The target was a bacterial helix-turn-helix transcriptional regulator.

Target sequence: MSLSKQQSTQLKTFGAAVRRLRNAQNLTQERLAERVQLNPRTVQKIEAGDVNILLTTVFRIQKALGCRWEDLLG

Starting antibody Fv, numbered sequentially along each chain: VH: QVQLVQSGSELKKPGASVKVSCKASEYNFKIYQVNWVKQAPGQGFEWMGWILTGTGKPTYAQGFTGRFVFSLDTSVSTAYLQISSLKAEDTATYYCANPKNQALQYWGQGTTVTVSS VL: DVVMTQTPPSLPVNPGEPASISCRSSQSLLASDGDNSLHWYLQKPGQSPQLLIYKASNRLSGVPDRFSGSGSGTDFTLKISWVEAEDVGVYFCSQELRDPITFGGGTKLEIK

Predicted complex (target, then binder):
Amino acid sequence: MSLSKQQSTQLKTFGAAVRRLRNAQNLTQERLAERVQLNPRTVQKIEAGDVNILLTTVFRIQKALGCRWEDLLG
Amino acid sequence: QVQLVQSGSELKKPGASVKVSCKASEYNFKIYQVNWVKQAPGQGFEWMGWILTGTGKPTYAQGFTGRFVFSLDTSVSTAYLQISSLKAEDTATYYCANPKNQALQYWGQGTTVTVSS
Amino acid sequence: DVVMTQTPPSLPVNPGEPASISCRSSQSLLASDGDNSLHWYLQKPGQSPQLLIYKASNRLSGVPDRFSGSGSGTDFTLKISWVEAEDVGVYFCSQELRDPITFGGGTKLEIK
Repeated sequence: MSLSKQQSTQLKTFGAAVRRLRNAQNLTQERLAERVQLNPRTVQKIEAGDVNILLTTVFRIQKALGCRWEDLLG
Repeated sequence: QVQLVQSGSELKKPGASVKVSCKASEYNFKIYQVNWVKQAPGQGFEWMGWILTGTGKPTYAQGFTGRFVFSLDTSVSTAYLQISSLKAEDTATYYCANPKNQALQYWGQGTTVTVSS
Repeated sequence: DVVMTQTPPSLPVNPGEPASISCRSSQSLLASDGDNSLHWYLQKPGQSPQLLIYKASNRLSGVPDRFSGSGSGTDFTLKISWVEAEDVGVYFCSQELRDPITFGGGTKLEIK
């Protein structure tokens, strides 16, 4: 199933928030990946908005970054 | 500029506790993480872990998951390292550090804890 | 853990001569973003460590340009093109790509 333009934009917006919050903590993608139990390539794809992820993965990312939900999901 | 000022050196007996402080003195508490690093006398560095300033959630390296507690007091921009049940092997200089450019760039002056048996 | 092997452990040098310090990691330090997460520190006698070079080759502002870093993957080098008396101390490499952060054993630079 192909993504709509709106869905693709939502994934890119989410990925940009993950990247921004990770960079604010001066973490490598590898160190974030360890904490959320993903490989670094998947974290790279998430940040680029190139993959749709499970809600449970979103929860793990929020917990690992220690951020407010509004900072992650807008 | 970021400055990290640590509490003074401590002489302790085995079994006692110590609490080392690390205060950020140049700005509002904007540190997203505080790292703790151990340097035993004449030795290199061991990373002990870090604490997130936003949540107060600590992460400990293996080997530092028991007697070591990281904490914060955000009202005074200060991080703490508490070591309980002190052993001779805890004799070391302890540093707090902040990253920039994904490297530990800002370091406190160090706090030497000496545990005499 | 990523093991950092640093050579030599001691490096006596005459003033004005070059120095070279090697750091080798047990795993590649090339991050997914294309940067090498390898850093160099100097601990002068009685002081805390100071960052000299981050991400293998980026000299921190205020560090003299006689210091340079090179390498990629698992093999890295810190070079001092001209040693001065103020350069005395112990040099450490670190990897900060993966937890736990790990450091090399150090190289003590001394003036002959």

None of these binders was made or assayed, and every structure and binding effect is a prediction.

## Round 1: VL L97T and R98Y

The binder bearing VL L97T and R98Y was predicted to engage the target far less tightly than the reference, initially the starting design. In CDR-L3, VL L97 had packed against target T28 and E30, with its backbone hydrogen-bonded to T28, while VL R98 only grazed target E30, R31 and E34. The variant could not be placed reliably on the target. A smaller, more polar residue at VL 97 may have weakened the packing, but the two substitutions could not be separated.

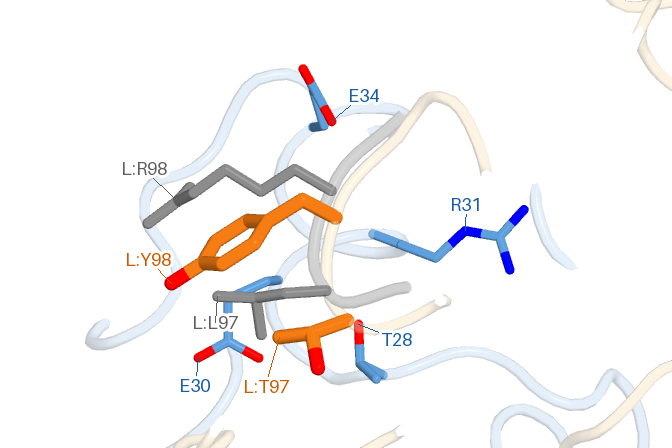
VL L97T and R98Y beside target T28, E30, R31 and E34, with old side chains in gray, new ones in orange and target residues in blue. Here and below, any dashes link polar atoms that lie close in one sampled model; a bond that most other predictions lack is treated as absent in the text.

## Round 2: VL L97D and D99Q

VL L97D with D99Q was likely, relative to the reference, highly detrimental to binding. Again no dependable pose emerged. VL D99 had formed salt bridges with target R31 and R35, which neutral glutamine cannot make, and aspartate at VL 97 put a negative charge where leucine had rested against target E30. Either could have caused the loss.

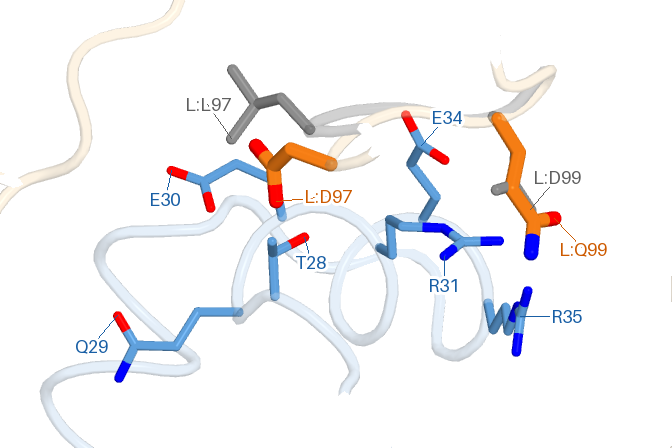
VL L97D and D99Q laid onto the earlier design's pose, with target T28, E30, R31, E34 and R35.

## Round 3: VH T55N

VH T55N, when compared with the reference, produced tighter predicted binding. The CDR-H2 threonine had packed against target G66, a loop residue. Asparagine kept that contact and added a hydrogen bond to the backbone of target K63, in the neighboring helix. Its amide extends farther than the threonine hydroxyl, which probably brought that backbone within reach. This variant became the reference.

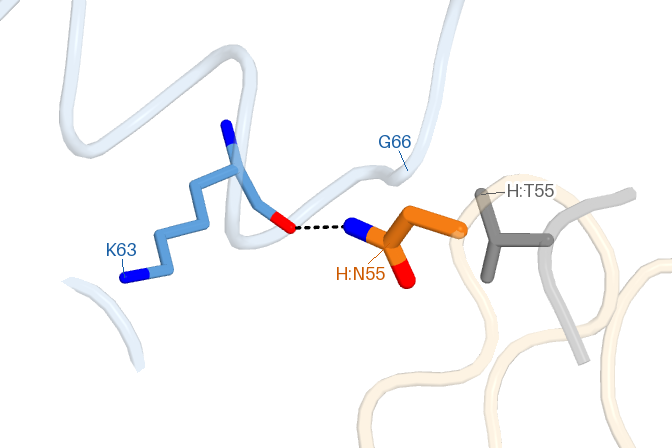
VH T55N with target K63 and G66.

## Round 4: VL D99S

Relative to the reference, VL D99S seemed to strongly disfavor complex formation in the model. The aspartate had held a salt bridge to target R31 while lying close to the like-charged target E34. Serine removed that repulsion, kept the backbone hydrogen bond to E34 and added another through its side chain, but lost the salt bridge. Elsewhere, VH L52 gained packing on target R35 and VH K57 lost its packing on target K63. Pairing with R31 apparently mattered more than relief near E34, and the aspartate stayed.

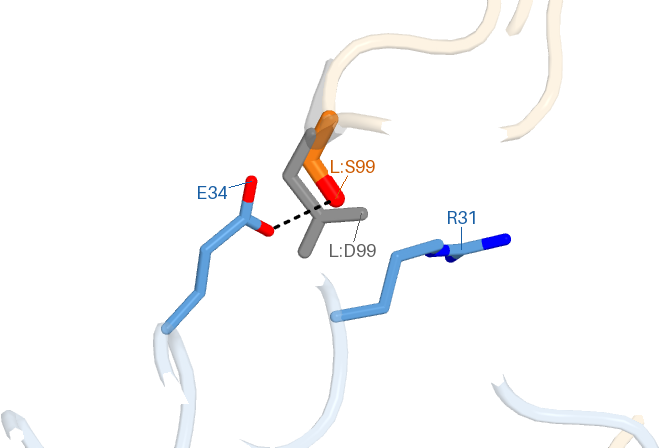
VL D99S with target R31 and E34.

## Round 5: VL E96M and I101L

The binder bearing VL E96M and I101L was expected to engage the target more tightly than the reference did. Local contacts did not explain this: either residue at VL 96 only brushed target T28 and R31, and leucine at VL 101 packed on R31 as isoleucine had.

The differences lay elsewhere. VH Q33 gained a hydrogen bond to target Q25, and VL R98 a salt bridge to target E34. VH Q102 gained a backbone hydrogen bond to target N26 but stopped packing on target T28. The interface may have settled differently, though neither substitution could be credited alone. Both were carried forward.

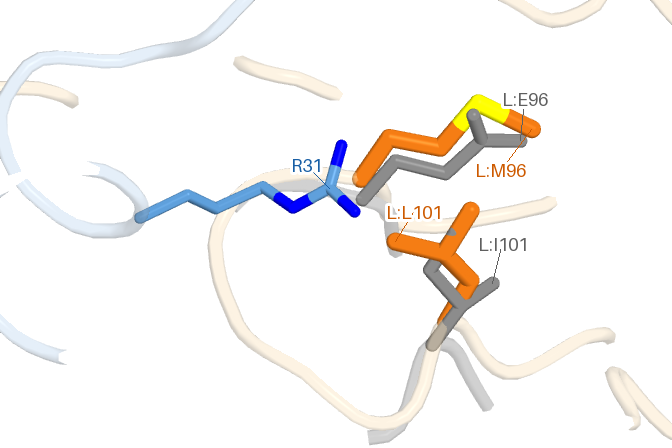
VL E96M and I101L with target R31.

## Round 6: VH L52M

VH L52M was likely, relative to the reference, about neutral for binding. The CDR-H2 leucine had only skimmed target Q25, R35 and K63 through G66. Flexible methionine packed against target A64, L65 and G66, but the salt bridge between VL R98 and target E34 disappeared. The gain and loss may have canceled, and leucine was retained.

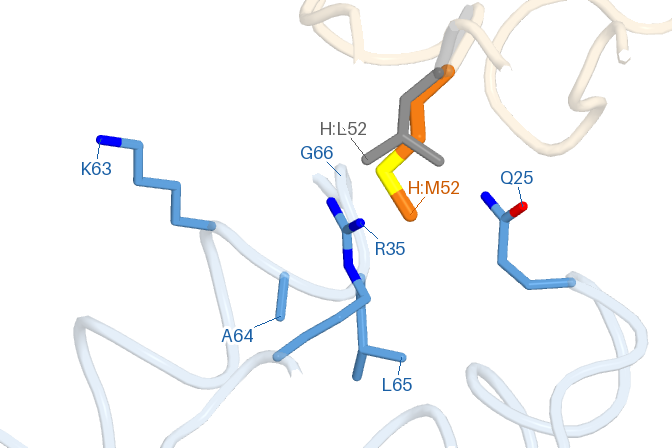
VH L52M with target Q25, R35, K63, A64, L65 and G66.

## Round 7: VL D99F

VL D99F, when compared with the reference, produced much looser predicted binding. No credible pose was found. Phenylalanine could not replace the aspartate's salt bridge to target R31, and it brought a bulky nonpolar ring next to charged R31 and E34. As with serine, removing the negative charge was the likely problem, and the reference stood.

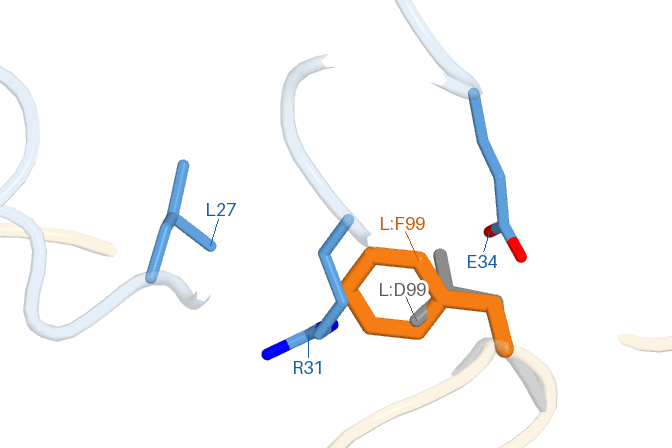
VL D99F laid onto the earlier design's pose, with target L27, R31 and E34.

## Round 8: VH K57L and VL M96S

Relative to the reference, VH K57L with VL M96S seemed to favor complex formation in the prediction. VH K57, in CDR-H2, had packed on target K63 while holding its positive charge near target R35. Leucine kept the packing without the charge. Serine at VL 96 remained as marginal to target T28 and R31 as methionine had been. Relief of repulsion was a plausible explanation, although K57L was not tried alone. The pair entered the reference.

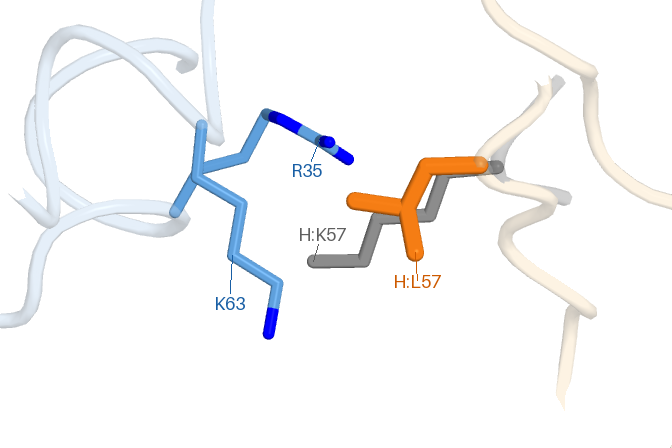
VH K57L with target R35 and K63.

## Round 9: VH Q33N and VL S37P

The binder bearing VH Q33N and VL S37P was computed to engage the target more tightly than the reference did. In CDR-H1, the shorter asparagine preserved glutamine's hydrogen bonding to the backbone and side chain of target Q25. In CDR-L1, serine had hardly reached target T28, whereas proline packed against it. The new packing, a stiffer loop or a less mobile amide could each have helped. Both substitutions were kept.

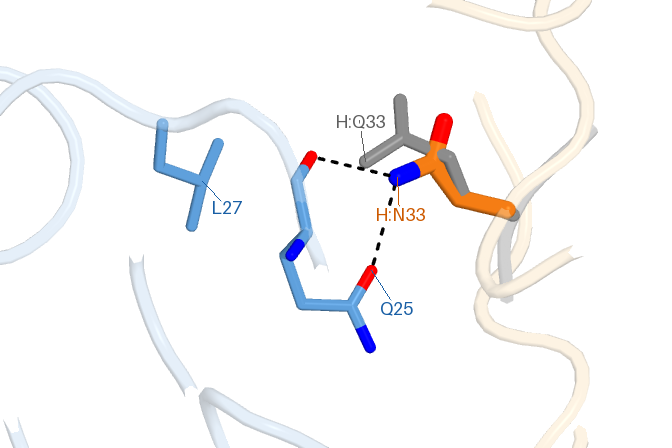
VH Q33N with target Q25 and L27.

## Round 10: VH L52I and N55T

VH L52I with N55T was likely, relative to the reference, very detrimental to binding. Isoleucine packed on target G66, which leucine had only brushed. Threonine also packed on G66 but lacked the asparagine's hydrogen bond to the target K63 backbone. This undid the gain of round 3 and probably accounted for part of the drop; a beta-branched residue at VH 52 may also have fitted poorly. Neither was adopted.

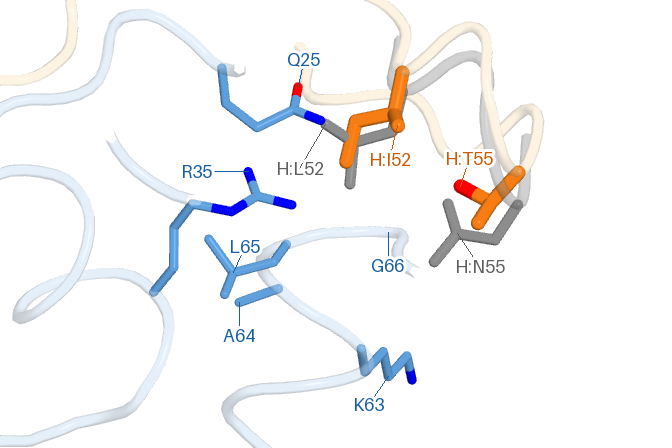
VH L52I and N55T with target Q25, R35, K63, A64, L65 and G66.

## Round 11: VH L52H and VL R98Y

VH L52H with VL R98Y, when compared with the reference, produced far looser modelled binding. Both original residues had touched the target only lightly, VH L52 around Q25, R35 and K63 through G66, and VL R98 at E30 and R31. The variant had no trustworthy pose, so contacts offered no explanation. R98Y had also featured in round 1, which cast suspicion on it without isolating it. The reference was unchanged.

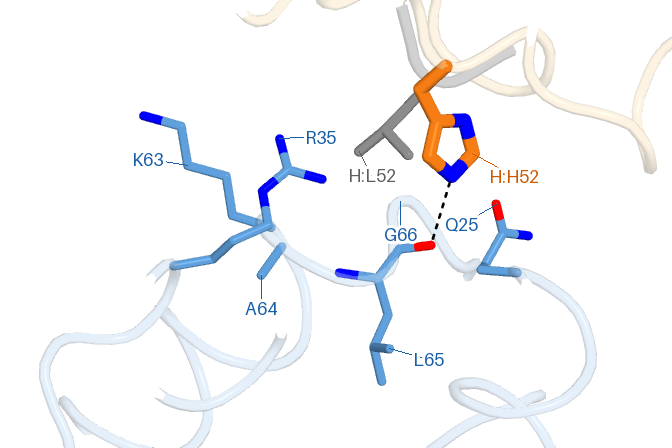
VH L52H with target Q25, R35, K63, A64, L65 and G66.

## Round 12: VH L52K and VL S96Q

Relative to the reference, VH L52K with VL S96Q seemed to disfavor the predicted complex sharply. Lysine hydrogen-bonded to target Q25 and packed on target L65, while glutamine at VL 96 stayed peripheral. However, VH N33 lost its bond to the Q25 side chain, and VH Q102 lost its backbone hydrogen bond and packing with target N26. VH Q102 and VL L97 gained packing on target T28, evidently too little to compensate. Lysine may have competed for Q25 and brought unwelcome charge near target R35 and K63. The pair was dropped.

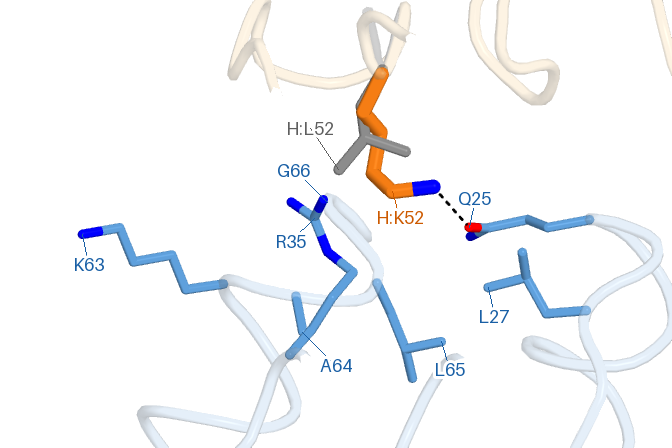
VH L52K with target Q25, R35, K63, A64, L65 and G66.

## Round 13: VH P99Y

The binder bearing VH P99Y was predicted to engage the target much less tightly than the reference did. The CDR-H3 proline had packed on target N26 and hydrogen-bonded to it through the backbone. Tyrosine kept the packing and reached target R31 with a hydrogen bond, but the backbone bond to N26 was gone. Proline probably held the loop in the shape that bond required, and it was retained.

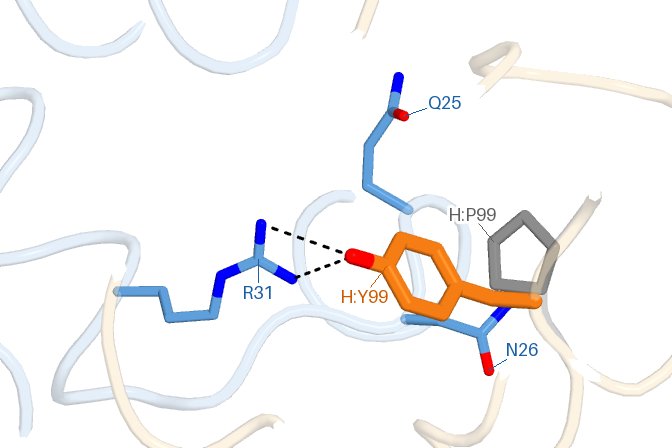
VH P99Y with target Q25, N26 and R31.

## Round 14: VL L97I

VL L97I was likely, relative to the reference, roughly neutral for binding. Like leucine, isoleucine packed on target E30 and hydrogen-bonded to target T28 through its backbone. A hydrophobic side chain of the same size apparently served equally well, unlike the threonine and aspartate of the paired substitutions in rounds 1 and 2. Leucine stayed.

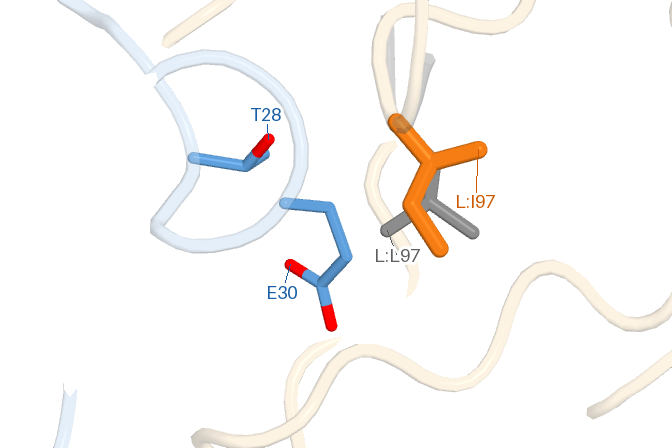
VL L97I with target T28 and E30.

## Round 15: VH N33Q and N55T

VH N33Q with N55T, when compared with the reference, produced looser expected binding. Both restored starting residues. Glutamine bonded to target Q25 as asparagine had, whereas threonine kept the packing on target G66 but again gave up the bond to the target K63 backbone, the more apparent cause. The drop was smaller than in round 10, suggesting that L52I had carried its own cost there. Both asparagines were retained.

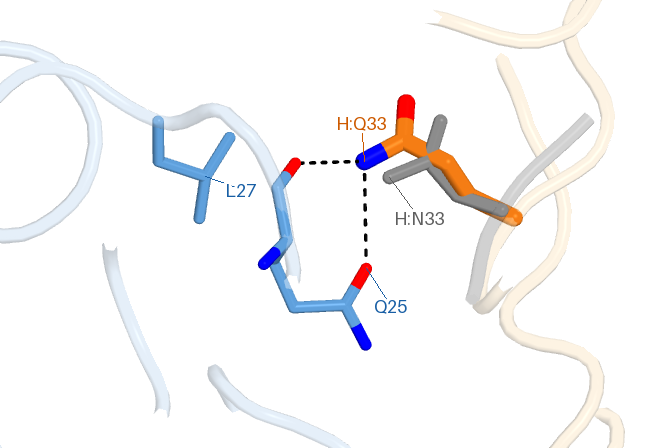
VH N33Q with target Q25 and L27.

## Round 16: VH Y32D

Relative to the reference, VH Y32D seemed to leave predicted complex formation essentially unaffected. The CDR-H1 tyrosine had packed against target A24 and Q25, while the much smaller aspartate made only glancing contact with Q25. That packing therefore appeared to contribute little. With no gain, tyrosine remained.

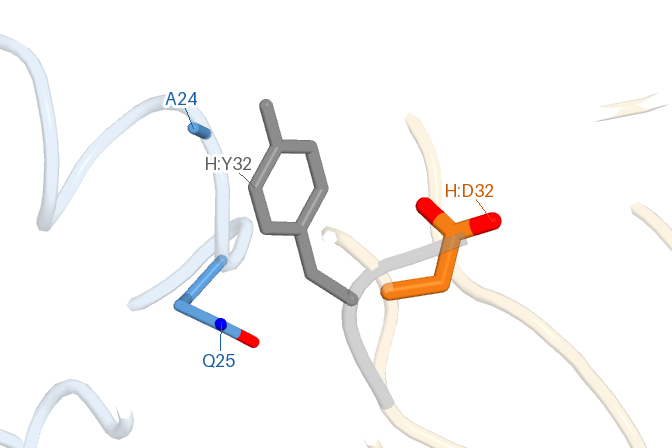
VH Y32D with target A24 and Q25.

## The resulting design

The best design was that of round 9, carrying VH Q33N, T55N and K57L and VL S37P, E96S and I101L. It was predicted to bind far better than the starting design, with a confidently modelled interface.

Final sequence: VH: QVQLVQSGSELKKPGASVKVSCKASEYNFKIYNVNWVKQAPGQGFEWMGWILTGNGLPTYAQGFTGRFVFSLDTSVSTAYLQISSLKAEDTATYYCANPKNQALQYWGQGTTVTVSS VL: DVVMTQTPPSLPVNPGEPASISCRSSQSLLASDGDNPLHWYLQKPGQSPQLLIYKASNRLSGVPDRFSGSGSGTDFTLKISWVEAEDVGVYFCSQSLRDPLTFGGGTKLEIK

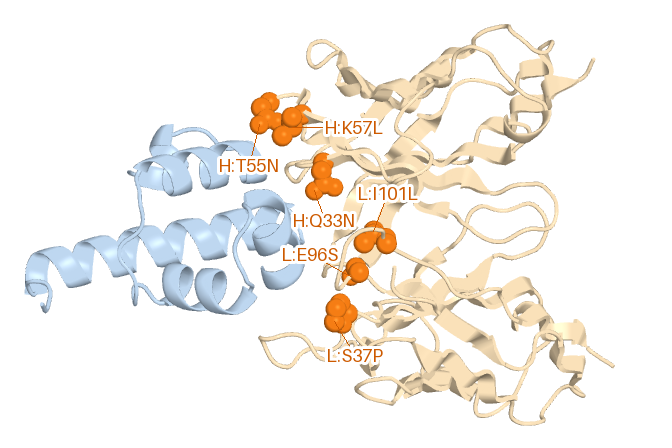
The whole final complex, with the target in pale blue, the binder in pale orange and side chains that differ from the start as orange spheres.

## What the target wanted

The predictions favored three features most clearly, each isolated by a single substitution: aspartate at VL 99 to pair with target R31, proline at VH 99 to present the backbone to target N26, and asparagine at VH 55 to reach the target K63 backbone.

Paired substitutions also supported leucine at VH 57 against target K63, asparagine at VH 33 against target Q25, proline at VL 37 against target T28 and leucine at VL 101 against target R31. Leucine or isoleucine suited VL 97, and leucine or methionine suited VH 52, while VH 32 tolerated losing its ring. Other contacts were never probed, including VH W50 on target L27 and R35, VH T59 on R35, VH N101 and Q102 on N26, and VL S32 on target Q29 and E30.

The predictions argued against removing the charge at VL 99 or trading backbone hydrogen bonds for new side-chain contacts. Less certainly, since these came only in pairs, they disfavored lysine in CDR-H2 near target R35 and K63, isoleucine or histidine at VH 52, small polar residues at VL 97 and tyrosine at VL 98.